The starting design is a nanobody that sits against a helix and neighboring loops of a tail fiber assembly protein from Pantoea.

Target sequence: MAFGYSAKKNAFYLLDEEAAYRASGNWPDDVRPVSDDIWQKFAGTPPEGKQRVAGKEGTPVWVDLPEHEERTIEENQAVKNALLEKADTEIRMLSVVQEVYGLSDDEKQRLGAWKKHLAEVYRLNASVREKVDWPVAPVHS

Starting nanobody: QLQLVESGGGLVQAGGSMRLSCAASRNIDLYSVGWHRQAPGKQRELVAKILLTLTKYADSVKGRFTISRDNTKNTVYLQMNSLKVEDTAVYYCAAFDHLTGEQYWGQGTQVTVSS

Backbone model:
């Protein structure tokens, strides 16, 4: 099949479908034929850390994705607080069940796991910009 | 493995409004989720992002755009009001997992603002 590329749309088109695209108003005025090698290289999944963009001559090129956004201290603190609130809620709910009905063996294990998780998260320093090694939360619905 | 599906783009007249949606395939509660845009000939830029209740906006969209989330639907929204021709771009949803450090991108949705 023969392919074209639109720099304006950053997209590939099947050239033998032009009439159908024009009938729906979806054929860009800058579509240019490209070789099969160009299509194979740039139409699929980008290489790790890359994105396809239109190059200065109107052909596709790979450029680096923006670096990952750096974490802010405020974001790390917000994540820590959310994890603490989740653990505190689970512990409070299980404590109410304990007071009213007593806990099943499964509920006793979950209470212990949530208390451990709370303590681990509490001790972490979130006043940093780098990745915090968050412990994995207990599995529960 | 997280999938992000953008919707809501299209053609709109200057001064108009449009709402973009980014639906995630699973829970995104502790993700920083946001919108980036890439206008023709320009670099991709952050438009807005949200983590929990924290929001950030590019200066060029403050007061006109609002980001919000519905955690019951694993969906983030961008309400765009008072649209200008310079808002024309492909808008990409992006999600950053604060627990693992992994970044995910959607495939983008075109927003075209005509004068």
């Amino acid at each position: 099949m023969a392919f074209g590329y639109s720099a304006k749309k950053n997209a590939f088109y099947l050239l033998d479908e032009e009439a159908a695209y024009r009938a729906s108003g979806n054929w860009p005025d800058d579509v240019r034929p490209v070789s099969d090698d160009i299509w194979q290289k740039f139409a699929g999944t980008p290489p790790e850390g890359k994105q396809r963009v239109a190059g200065k001559e109107g052909t596709p090129v790979w450029v680096d994705l923006p670096e990952h956004e750096e974490r802010t201290i405020e974001e790390n603190q917000a994540v820590k607080n959310a994890l603490l609130e989740k653990a505190d809620t689970e512990i409070r709910m299980l404590s109410v069940v304990q007071e009213v009905y007593g806990l099943s063996d499964d509920e006793k294990q979950r209470l212990g796991a949530w208390k451990k998780h709370l303590a681990e998260v509490y001790r972490l320093n979130a006043s940093v910009r780098e990745k915090v090694d968050w412990p994995v939360a207990p599995v529960h619905s | 493995q997280l999938q992000l599906v953008e919707s809501g783009g299209g053609l709109v007249q200057a001064g108009g409004s449009m709402r973009l949606s980014c639906a995630a395939s699973r829970n995104i509660d502790l993700y920083s989720v946001g919108w980036h845009r890439q206008a023709p000939g320009k670099q991709r830029e952050l438009v807005a992002k949200i983590l929990l209740t924290l929001t950030k906006y590019a200066d060029s969209v403050k007061g006109r755009f609002t980001i919000s989330r519905d955690n019951t639907k694993n969906t983030v929204y961008l309400q765009m009001n008072s649209l200008k021709v310079e808002d024309t771009a492909v808008y990409y949803c992006a999600a950053f997992d604060h627990l693992t450090g992994e970044q995910y991108w959607g495939q983008g949705t075109q927003v075209t603002v005509s004068s």

Residues are numbered sequentially along each chain, not by an antibody scheme. All structures and binding outcomes here are computational estimates, and none has been measured.

The binder's CDR2 lays Leu51, Leu52 and Leu54 along the target helix, over Glu74, Glu75, Ala78, Val79 and Ala82, while its Lys49 forms salt bridges with target Glu69 and Glu75. CDR1 reaches target Leu83, and CDR3 spreads across target His68, Arg71, Glu75, Val79 and Trp134. The framework meets target Gln51 and Leu65. This design is the current lead until a variant outranks it.

Q: What does T100W, a much larger side chain in CDR3, do?

A: It is predicted to impair binding severely. Binder Thr100 only grazes target Lys131, and with tryptophan the model finds no reliable pose. The bulky ring may not fit there.

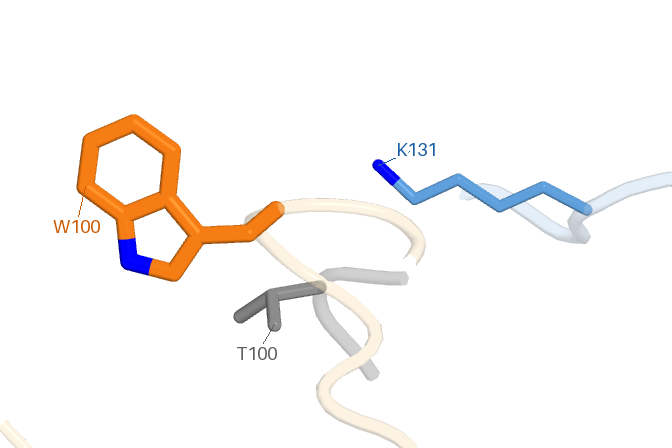
T100W laid onto the earlier pose near target Lys131, with the old side chain gray, the new one orange and the target blue. Throughout, dashed lines are the polar contacts of just the one model drawn; the discussion ignores those that don't recur across predictions.

Q: How does H98L, which makes a CDR3 position hydrophobic, fare?

A: It ranks far worse. Binder His98 rests against target Glu75 and Val79, whereas the leucine variant cannot be placed with confidence. Leucine could suit the valine, but the charged glutamate probably calls for a polar partner.

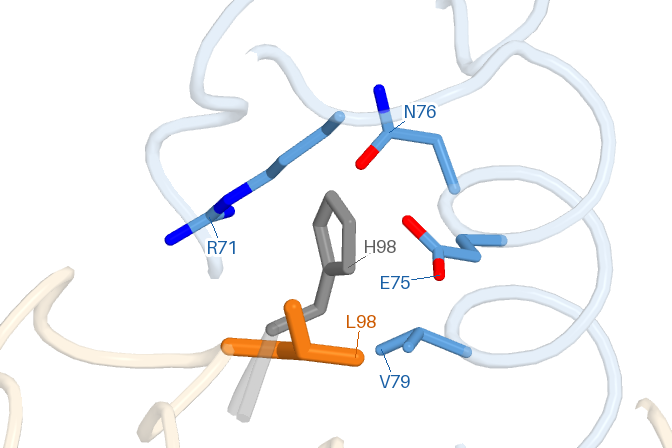
H98L beside target Arg71, Glu75, Asn76 and Val79.

Q: What about G101R, further along the same loop?

A: This variant is much less likely to bind, by the model. Binder Gly101 lightly brushes target His68 and Arg71, and no dependable pose emerges with arginine. Repulsion from Arg71 is one possible cause, and another is that the loop needs glycine's backbone freedom.

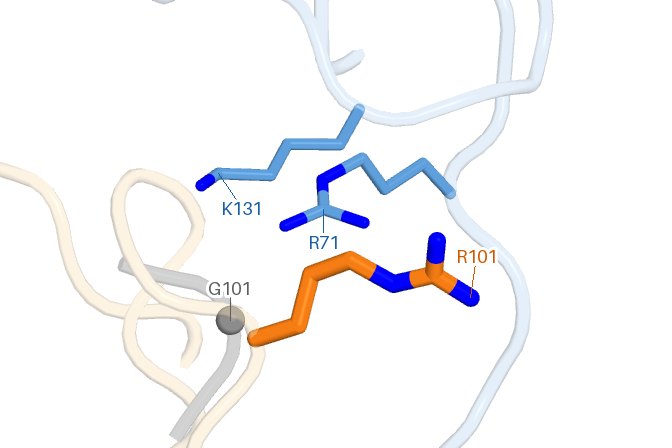
G101R laid onto the earlier pose, with target Arg71 and Lys131.

Q: What happens when H98R+Q103R puts two arginines into CDR3?

A: Predicted binding is about unchanged, so the starting design remains the current lead. Binder Arg98 keeps the contact with target Val79, forms a salt bridge with Glu75 and hydrogen-bonds to Asn76, but lies near the positive Arg71. Binder Arg103 only skims the loop where Gln103 leaned on target His68. The pose shifts, and binder Ser32 gains a hydrogen bond to target Glu69. Gains and losses may cancel.

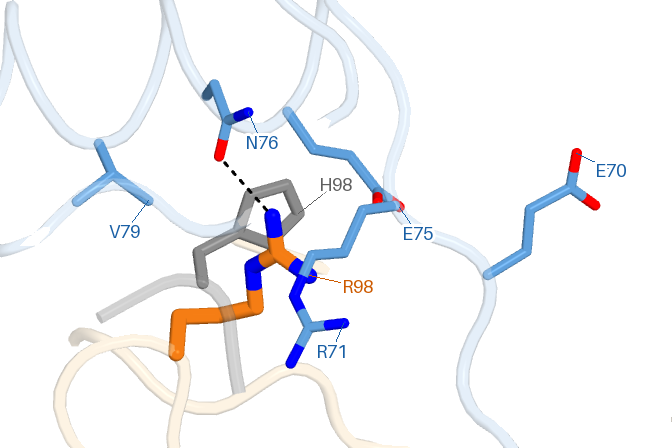
H98R among target Glu70, Arg71, Glu75, Asn76 and Val79.

Q: And if that CDR3 glutamine alone is replaced, as Q103L?

A: This is predicted to improve binding, and the variant becomes the current lead. Where glutamine met target His68, leucine lies along Pro66, Glu67 and His68, and its backbone hydrogen-bonds to that of Glu67. In the shifted pose, binder Lys42 and Gln43 also reach target Arg52 and Asn10, respectively. The benefit may come from a closer fit of the backbone as well as from leucine's nonpolar surface.

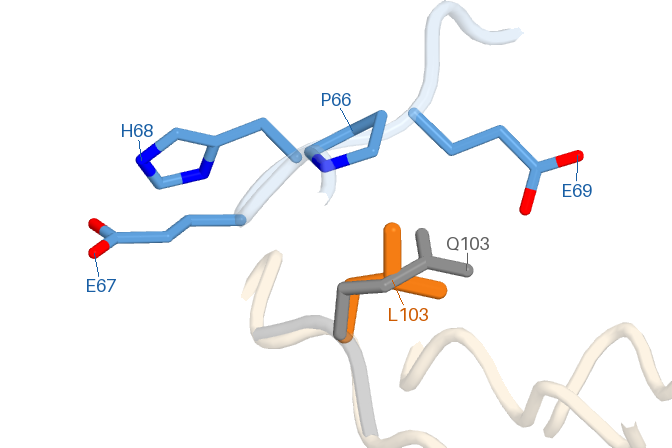
Q103L, with the old binder laid onto the new pose, beside target Pro66 through Glu69.

Q: What comes of changing CDR1 and CDR3 together, with S32R+L103Y?

A: The pair is computed to be favorable, and both replacements are carried forward. Binder Ser32 scarcely reached target Glu69 and Glu75. Arginine lies against both, forms a salt bridge with Glu75 and hydrogen-bonds to the backbone of Glu69 and Glu70, chemistry well suited to an acidic patch. Binder Tyr103 stays on target Glu67 and His68 but gives up Pro66 and the backbone bond. As the pose moves, binder His98 gains hydrogen bonds to target Arg71 and Glu75, while the recent framework contacts disappear. This variant alone cannot divide the credit.

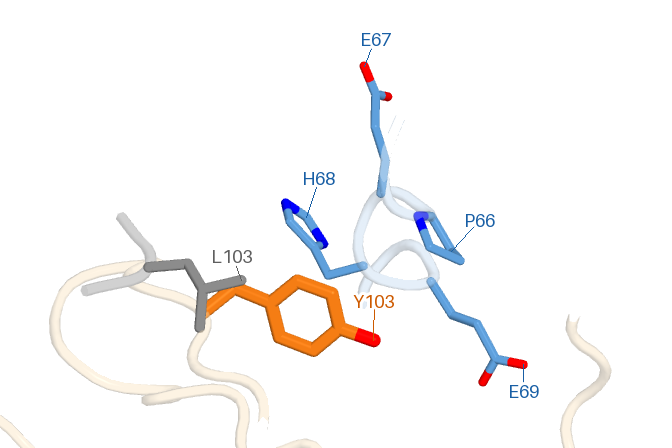
L103Y against target Pro66, Glu67, His68 and Glu69.

Q: Where does H98A+Y103R, replacing two CDR3 rings, rank?

A: It ranks worse than the current lead. Binder Ala98 retains a backbone hydrogen bond to target Arg71 but loses histidine's packing against Arg71, Glu75, Asn76 and Val79, along with its bond to Glu75. Binder Arg103 makes only glancing contact, and the pose shifts. Either replacement could be responsible.

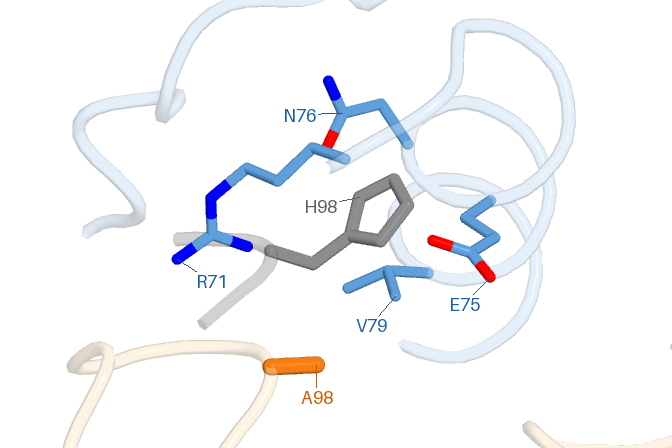
H98A facing target Arg71, Glu75, Asn76 and Val79.

Q: What is the effect of F96W, a larger ring at the base of CDR3?

A: The variant is expected to be a weaker binder. Binder Phe96 touches target His68 and Arg71, while tryptophan keeps only Arg71. The pose moves, and despite some new contacts, binder Arg32 and His98 lose hydrogen bonds to target Glu69 and Glu75, respectively. The extra bulk may displace these neighbors.

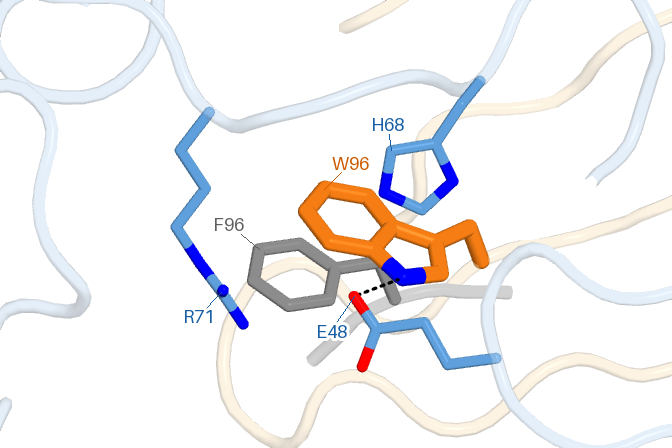
F96W with target Glu48, His68 and Arg71.

Q: How about F96Y, which adds just a hydroxyl?

A: It is computed to be unfavorable. Tyrosine preserves the packing on target His68 and Arg71 and adds a hydrogen bond to Arg71. Elsewhere, binder Leu99 gains a backbone bond to target Lys131, but binder His98 loses its backbone bond to Arg71 and its contact with Asn76, and binder Leu54 leaves target Glu75. An added hydrogen bond need not mean a net gain.

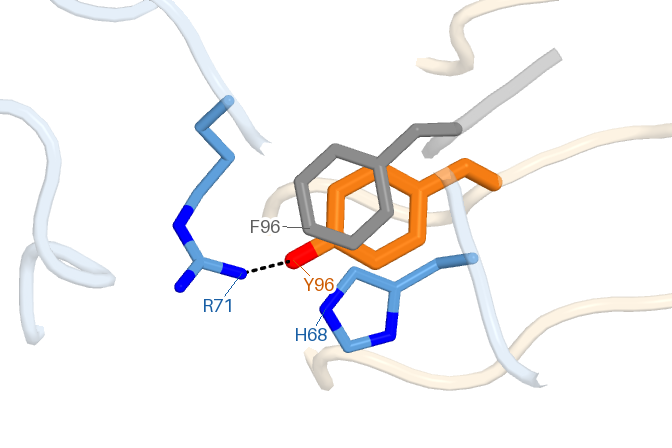
F96Y next to target His68 and Arg71.

Q: What does L51K do by bringing a positive charge into CDR2?

A: It is predicted to impair binding greatly. Binder Leu51 covers target Glu75 and Val79, and with lysine no convincing pose remains. Although lysine could pair with the glutamate, the site probably needs a compact nonpolar group against the valine.

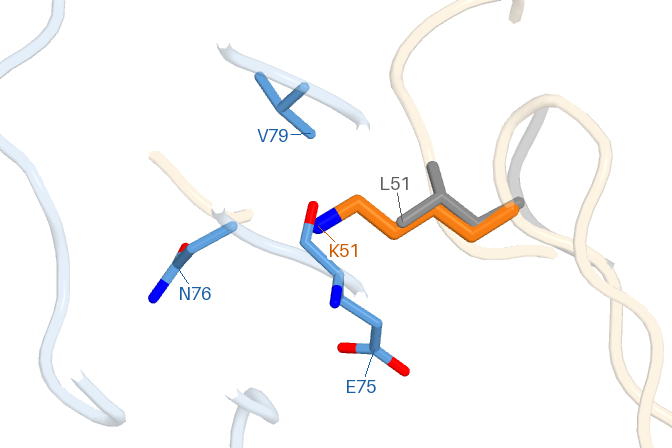
L51K laid onto the earlier pose, near target Glu75, Asn76 and Val79.

Q: What if F96L trades the CDR3 ring for a branched chain?

A: The variant ranks better and becomes the current lead. Leucine contacts target His68 and Arg71, as phenylalanine did. Binder Leu99 and His98 undergo the same changes seen with tyrosine, so those cannot explain the opposite outcome. Taken together, the three replacements suggest that this position prefers less bulk.

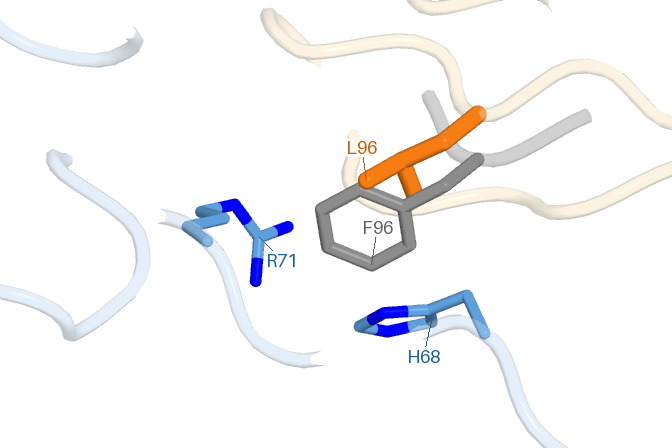
F96L beside target His68 and Arg71.

Q: How does L51Y, an aromatic side chain in CDR2, compare?

A: It ranks far worse. Tyrosine keeps leucine's contacts with target Glu75 and Val79 and adds Ala78. However, binder Leu52 leaves target Ala82, binder Leu96 leaves target Arg71, and binder His98 loses its hydrogen bond to target Glu75. The ring may wedge the surrounding interface apart.

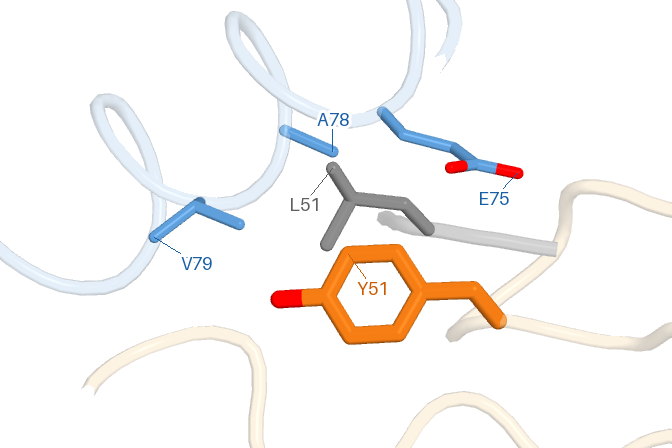
L51Y over target Glu75, Ala78 and Val79.

Q: What follows when R32S restores the original CDR1 serine?

A: The variant is less likely to bind, by the model, so Arg32 stays. In the current lead, this arginine forms salt bridges with target Glu69 and Glu75 and bonds to the target backbone, while serine hardly reaches Glu75. New contacts from binder Tyr103 do not compensate. This single replacement isolates arginine's value, which likely comes from its reach and charge.

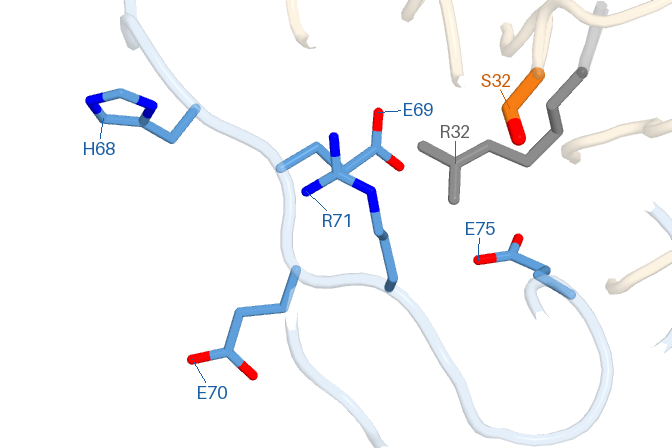
R32S with target His68 through Arg71, and Glu75.

Q: What does the model make of L52W, in CDR2?

A: It expects a much weaker binder. Binder Leu52 spans target Ala78 and Ala82, but tryptophan meets only Ala82, and binder Leu51 comes off target Val79. The surface formed by these alanines seems a poor match for a broad, rigid ring.

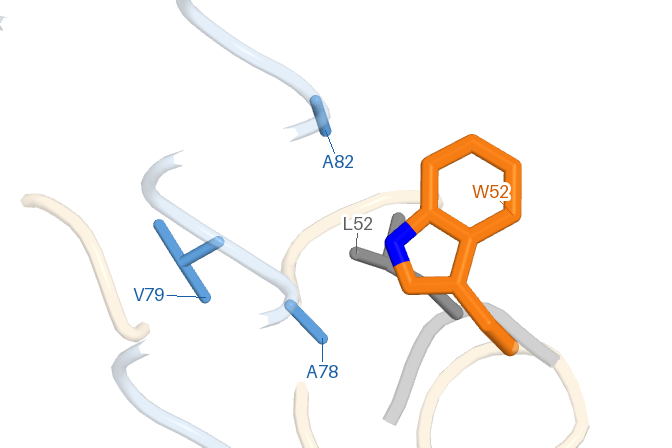
L52W near target Ala78, Val79 and Ala82.

Q: And L52F+Y103P, with phenylalanine in CDR2 and proline in CDR3?

A: The pair is computed to be strongly unfavorable. Binder Phe52 keeps target Ala78 and Ala82 and adds Val79, but binder Leu51 and Leu54 lose contacts on the helix. Binder Pro103 has no lasting contact where tyrosine lay on target Glu67 and His68. Crowding in CDR2, proline's constrained backbone or both may be the cause.

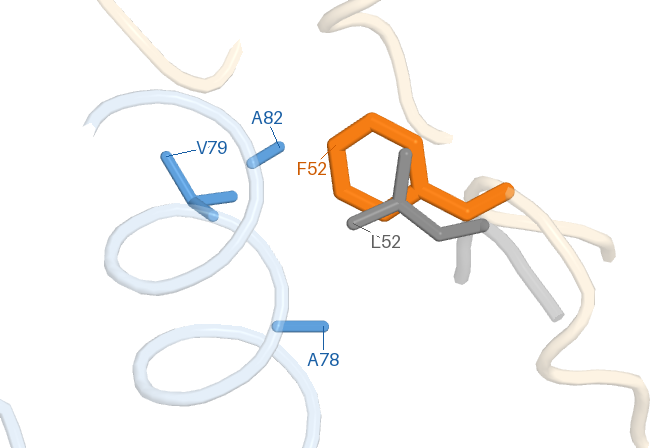
L52F against target Ala78, Val79 and Ala82.

The best design overall carries S32R+F96L+Q103Y. It ranks far better than the start, and its interface is predicted with confidence.

Final nanobody: QLQLVESGGGLVQAGGSMRLSCAASRNIDLYRVGWHRQAPGKQRELVAKILLTLTKYADSVKGRFTISRDNTKNTVYLQMNSLKVEDTAVYYCAALDHLTGEYYWGQGTQVTVSS

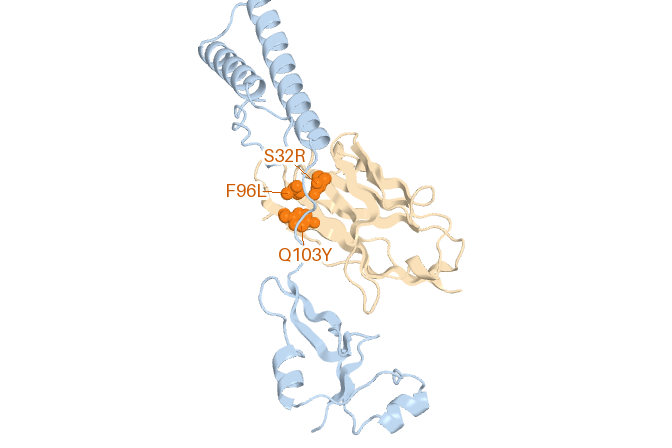
The final complex, with the target pale blue, the binder pale orange and the side chains from S32R+F96L+Q103Y as orange spheres.

The predictions favor a binder that meets the target's acidic Glu69 and Glu75 with positive and polar side chains: a long arginine at binder position 32, accompanied by Lys49 and a hydrogen-bonding His98. Along the target helix at Ala78, Val79 and Ala82, they favor leucines at binder positions 51 and 52. Leucine also beats the aromatic residues tried at binder position 96, while position 103 appears to want a side chain that lies along target Glu67 and His68, as leucine and tyrosine do.

On the binder, the predictions argue against lysine or tyrosine at 51, tryptophan at 52 or 100, leucine at 98 and arginine at 101. Phenylalanine at 52, alanine at 98 and proline or arginine at 103 are also suspect, though they were tried only in pairs.